Variants of a nanobody against acylphosphatase

The target was acylphosphatase: MTDRRRIRAIVEGRVQGVGFRWFVMRAAEELDIFGWVKNRLDGTVETVAEGDSDAIDRFIGALLRGPASARVTNIDISEEEPGGEFTEFNLKY

The starting nanobody, numbered sequentially along its chain, was: QLQLVESGGGLVQAGGSMRLSCAASRNLDILYWGWHRQAPGKQRELVAKIVDDDIDYADSVKGRFTISRDNTKNTVYLQMNSLKVEDTAVYYCAALTYRDYIMYWGQGTQVTVSS

The predicted pose of the binder on its target:
């Protein structure tokens, strides 16, 4: 039985205007993660991600790494109930 | 709950070396180790990090600082060589575990580099 998980993450730091959302979308594609990523007006990046427990762990690692031009200084992660509504990983506006 | 305790700070002359340590209170699988610093009047900045097995440094410290860890002691280190007055700051260690995904912070240790 697959252990599915869903998280919401708010990523703080130098994370907008540095290719971060593209980096996140690539990581999600590689890990079979579904959901979305967006820039928030307060300068943070928000993502909702749903996938296997191991894939979610690796996805969080990717968020903490970021692309070379980013500098992640904090992350706030909330667990959510898996909804099953996502069929891809999208850029959200 | 995870507690992080930094040690090894203090006063050092420019050009000198210093090693910081940060021990976690529990033996947990740690996804992220980070060293951050905050100089007077400045925003806190990342100095070095380990994410899983990947290490990265801020440009200002590359070639001078080395982050490492000892998983048997749940400890991360920052070896600081060729110290500059500009490295003067309170240094914080940070960690995130696979268990709860909360970023935990130490209370900080002062590093002062005198000319």

All structures and binding effects here were predicted, and experiments might show otherwise.

1. The first mutant carried L31D in CDR1, where the binder's Leu31 lay against Ile60, Gly61 and Leu64 on a target helix. The edit seemed to diminish predicted affinity greatly, so the starting design remained the reference, the best so far. No reliable pose emerged, probably because a charge is costly to bury against such a nonpolar patch.

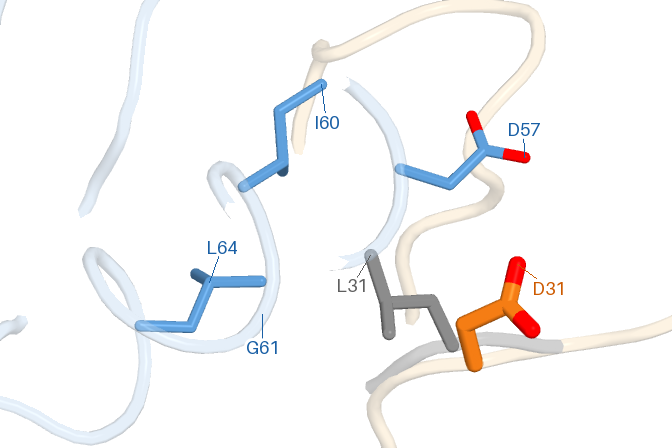
L31D laid onto the earlier pose, with the old side chain gray, the new one orange, and target Asp57, Ile60, Gly61 and Leu64 blue. Each close-up shows one of several predicted models, with close polar atoms joined by dashes; the discussion ignores those that don't recur across predictions.

2. Next came A58Y in CDR2 and R99A in CDR3. Ala58 grazed the target's Arg71, while Arg99 had no lasting contact. There was reason to expect stronger binding, and this mutant became the reference. Tyr58 rested against Arg71, and Ala99 stayed free. Aromatic rings pair well with arginine, which may explain the gain, but neither edit was tested alone.

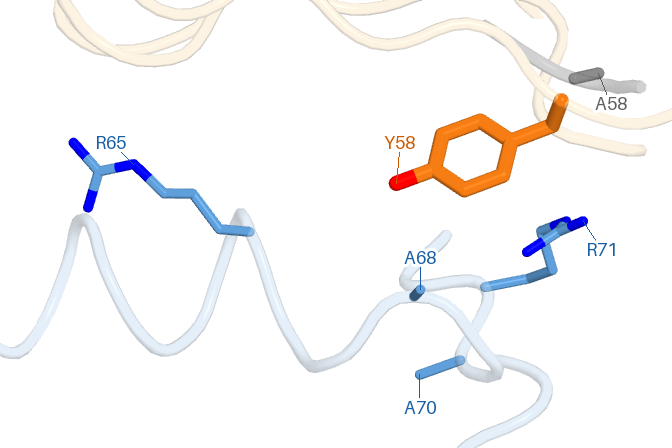
A58Y with target Arg65, Ala68, Ala70 and Arg71.

3. Y32W enlarged a CDR1 ring that touched the target's Leu64. This mutant's predicted binding was weaker than the reference's. Trp32 reached target Leu64, Val72 and Thr73, and contacts formed elsewhere, but the binder's Leu31, His36 and Lys49 lost their hold on target Ile60, Thr73 and Arg65, respectively. The bulkier ring may have shifted the interface.

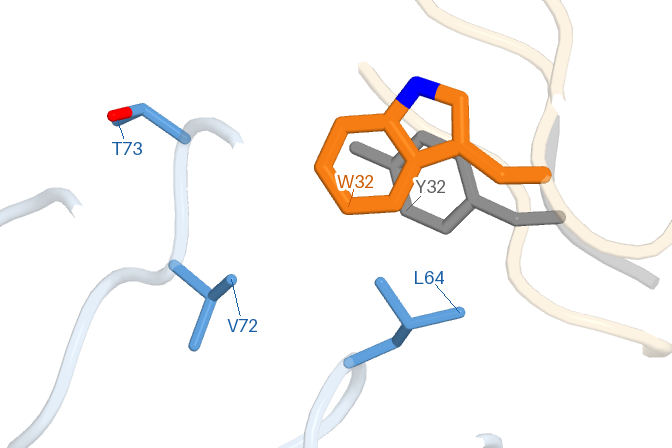
Y32W with target Leu64, Val72 and Thr73.

4. D52L and Y58F both fell in CDR2, where Asp52 brushed the target's Arg65 and Tyr58 leaned on its Arg71. With these edits, the complex was predicted to form far less readily. No dependable pose was found. Losing either the charge near Arg65 or the tyrosine hydroxyl could have been responsible.

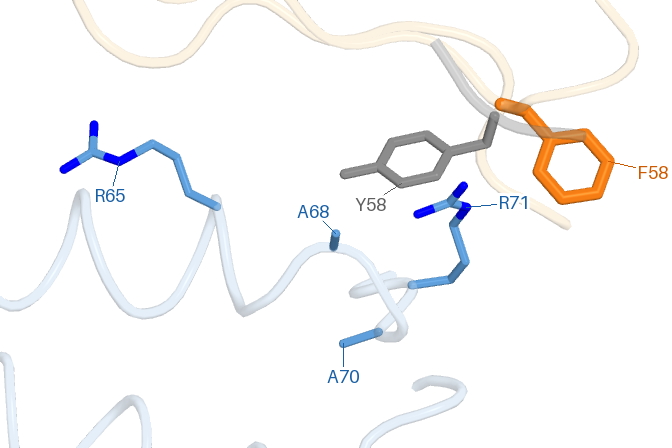
Y58F with target Arg65, Ala68, Ala70 and Arg71.

5. Consider Y101I in CDR3, where Tyr101 lay against the target's Arg5, Ile60 and Ile77 and hydrogen-bonded to its Asp57. The edit greatly worsened predicted binding and left the pose uncertain. Isoleucine presumably could replace neither the ring's reach nor its hydrogen bond.

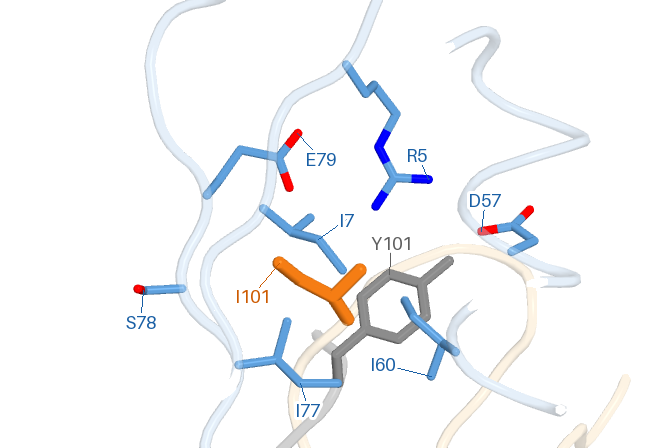
Y101I with target residues including Arg5, Asp57, Ile60 and Ile77.

6. I30F changed a CDR1 residue with no stable target contact. It seemed to enhance predicted affinity and was carried into the reference. Phe30 made no lasting contact either, so the contacts did not explain the gain.

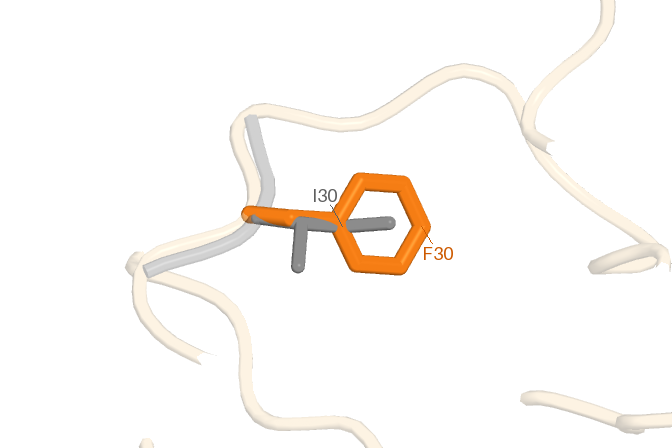
I30F, with no target residue near enough to draw.

7. T97S removed a methyl group from a CDR3 residue that had no steady hold on the target. There was reason to expect stronger binding, and the edit joined the reference. Ser97 also stayed free, but the binder's Leu31 regained a contact with target Gly61 that had lapsed along the way. The loops may have settled differently.

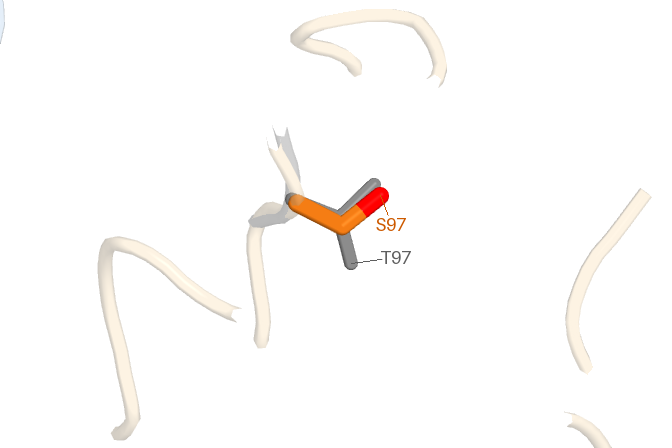
T97S, with no target residue near enough to draw.

8. Y98G removed a CDR3 ring that rested on the target's Asp57. This mutant's binding was computed to be far weaker than the reference's, and no convincing pose emerged. Glycine probably both gave up packing surface and loosened the loop.

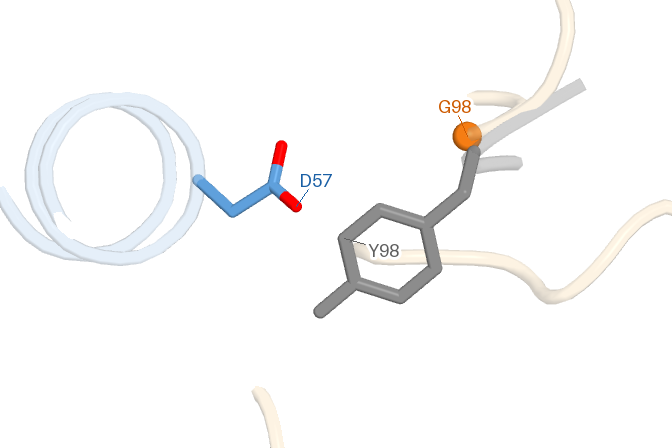
Y98G with target Asp57.

9. D54W replaced the CDR2 aspartate that formed a salt bridge with the target's Arg65. After this edit, the complex was expected to form less readily. Trp54 lay against Arg65, but that packing apparently did not repay the lost charge pairing.

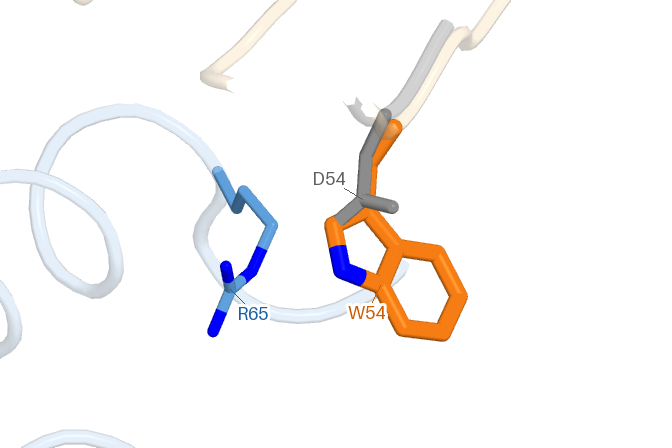
D54W with target Arg65.

10. Consider Y58A with M103R. Tyr58 contacted the target's Arg71, while Met103 in CDR3 skimmed its Leu64, Asn74 and Ile75. The pair greatly worsened predicted binding and gave no trustworthy pose. The cause could have been the missing ring, a new charge beside nonpolar residues, or both.

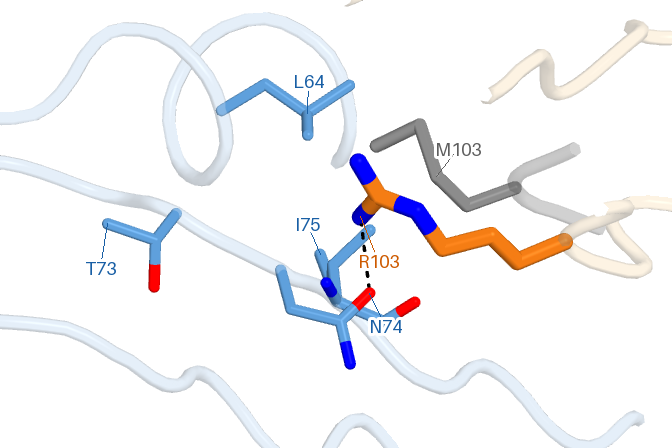
M103R with target Leu64, Thr73, Asn74 and Ile75.

11. Y32F took the hydroxyl off the CDR1 tyrosine beside the target's Leu64. It seemed to diminish predicted affinity. Phe32 still touched Leu64, so the contacts offered no explanation, although the losses with both phenylalanine and tryptophan suggested a role for the hydroxyl.

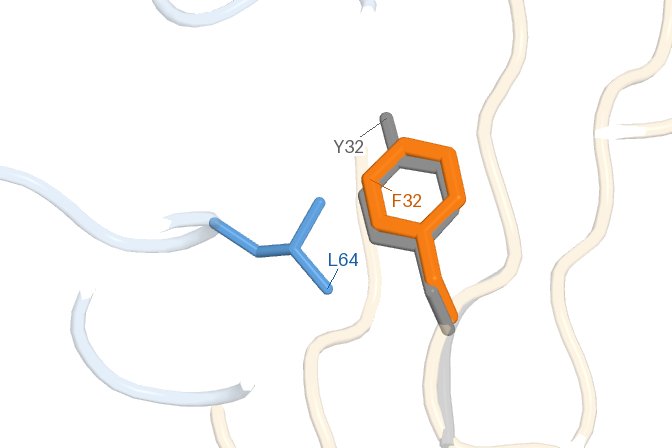
Y32F with target Leu64.

12. The next mutant combined Y32F with Y98I, at tyrosines touching the target's Leu64 and Asp57, respectively. There was reason to expect much weaker binding. Both new residues kept those partners, but the binder's framework Asp59 lost a salt bridge with target Arg71, and its Tyr101 stopped packing against target Asp57. Since Y32F alone had cost less, Y98I probably added to the damage, perhaps because a branched side chain supported CDR3 less well than a ring.

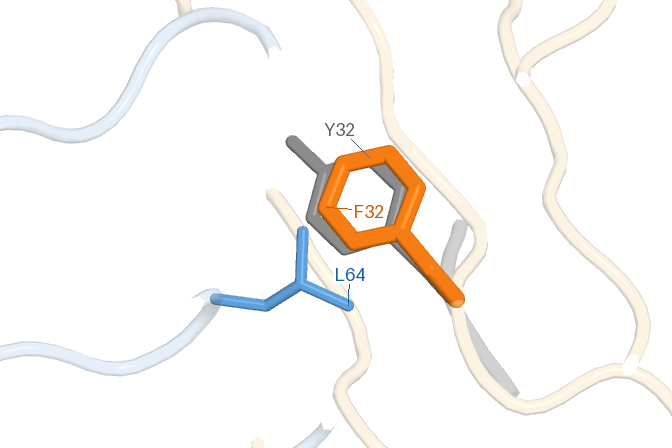
Y32F in the double mutant, with target Leu64.

13. L31S put a small polar residue in place of the CDR1 leucine that covered the target's Ile60, Gly61 and Leu64. This mutant's modelled binding was far weaker than the reference's. Ser31 held no stable contact, and the binder again lost Asp59's salt bridge to target Arg71 and Tyr101's packing against target Asp57. Together with L31D, this suggested that the position needed nonpolar bulk, and that merely avoiding a charge was not enough.

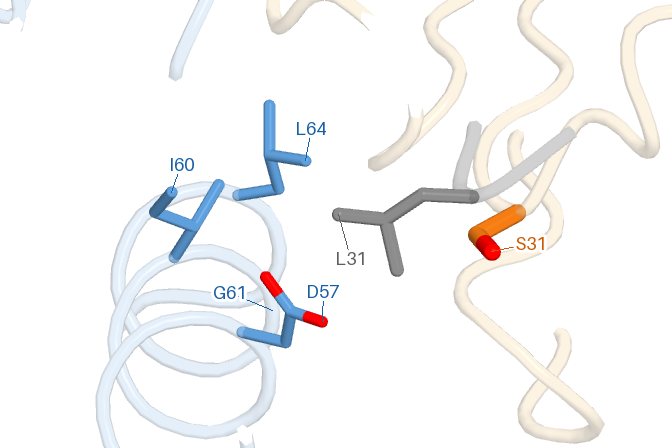
L31S with target Asp57, Ile60, Gly61 and Leu64.

14. Y101R replaced the CDR3 tyrosine, which in this reference hydrogen-bonded to the target's Arg5 and Asp57 and lay against them, Ile60 and Ile77. With arginine there, the complex was predicted to form far less readily. Arg101 made salt bridges with target Asp57 and Glu79 and still touched Ile60, but its charge sat close to Arg5. Repulsion and the loss of the ring likely outweighed the new bridges.

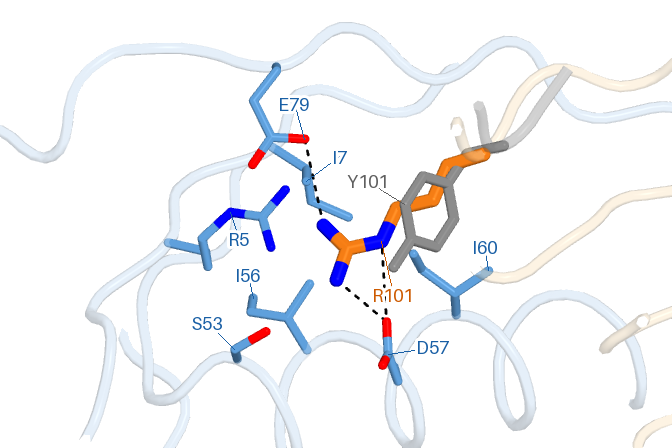
Y101R with target residues including Arg5, Asp57, Ile60 and Glu79.

15. Consider Y101K, which replaced the same tyrosine amid target Arg5, Asp57, Ile60 and Ile77. It greatly worsened predicted binding. Lys101 paired with Asp57 and touched both isoleucines, yet it too brought a positive charge near Arg5. Because uncharged isoleucine had also fared badly at this position, repulsion was probably only part of the reason.

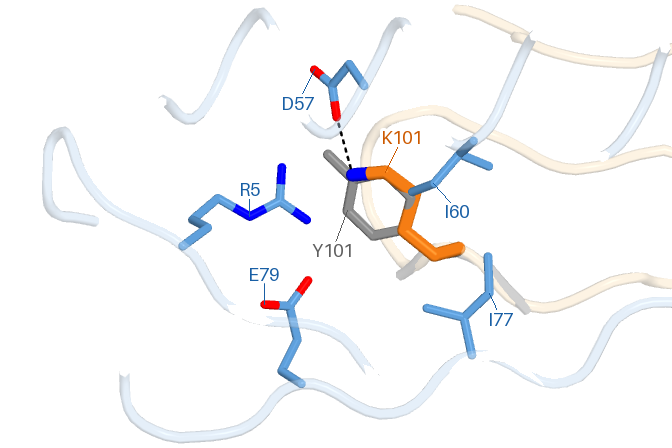
Y101K with target Arg5, Asp57, Ile60, Ile77 and Glu79.

16. V51E came with Y101V. Val51 in CDR2 sat against the target's Gly61, Leu64 and Arg65, while Tyr101 occupied the site between its Arg5 and Asp57. The edits seemed to diminish predicted affinity sharply, and no reliable pose emerged. A charge pressed against the helix and a shortened residue 101 were both plausible causes, and their effects could not be separated.

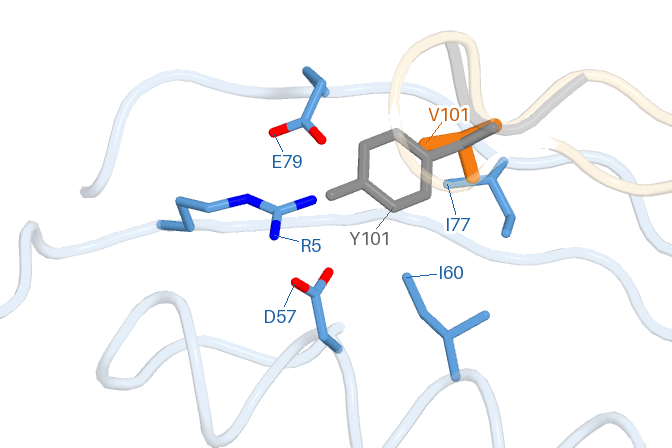
Y101V laid onto the earlier pose, with target Arg5, Asp57, Ile60, Ile77 and Glu79.

17. K49E reversed the charge of a CDR2 lysine that hydrogen-bonded to the backbone of the target's Leu64 and Arg65. There was reason to expect far weaker binding, and the pose was uncertain. Glutamate cannot donate hydrogen bonds to backbone carbonyls as lysine does, and it probably repelled them.

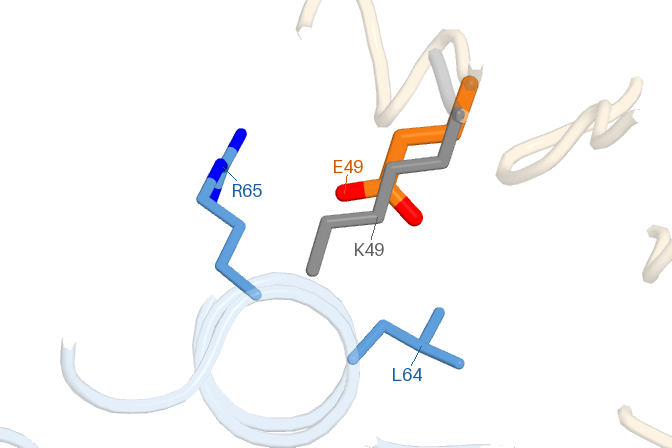
K49E with target Leu64 and Arg65.

The best design overall was the seventh mutant, which carried I30F, A58Y, T97S and R99A and was predicted to bind far better than the start. Its sequence was: QLQLVESGGGLVQAGGSMRLSCAASRNLDFLYWGWHRQAPGKQRELVAKIVDDDIDYYDSVKGRFTISRDNTKNTVYLQMNSLKVEDTAVYYCAALSYADYIMYWGQGTQVTVSS

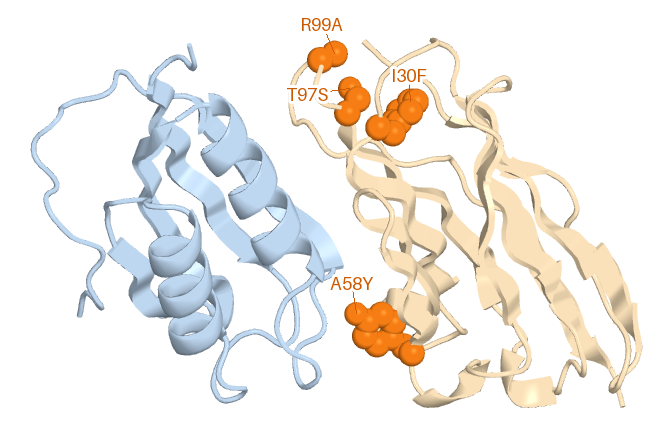
The final complex, with the target pale blue, the binder pale orange and the side chains that differ from the start as orange spheres.

The predictions favored a binder that covered the target helix at Ile60, Gly61 and Leu64 with nonpolar side chains, supplied by Leu31 and Val51, with Tyr32 alongside. In CDR3 they favored a ring at position 98 against target Asp57, and a tyrosine at 101 that could both pack and hydrogen-bond among target Arg5, Asp57, Ile60 and Ile77. In CDR2 they favored Lys49 as a donor to the target's backbone and Asp54 as an acidic partner for its Arg65.

The binder's Tyr58 and Asp59 engaged target Arg71, and its His36 met target Thr73, although these, like Val51, were never tested alone. Phe30 and Ser97 improved predicted binding without steady contact, so neighbors of the contacting residues mattered too. The predictions argued against small polar or acidic residues at 31, other rings at 32, charge reversal at 49, trading the salt bridge at 54 for bulk, removing the ring at 98, and aliphatic or positively charged residues at 101.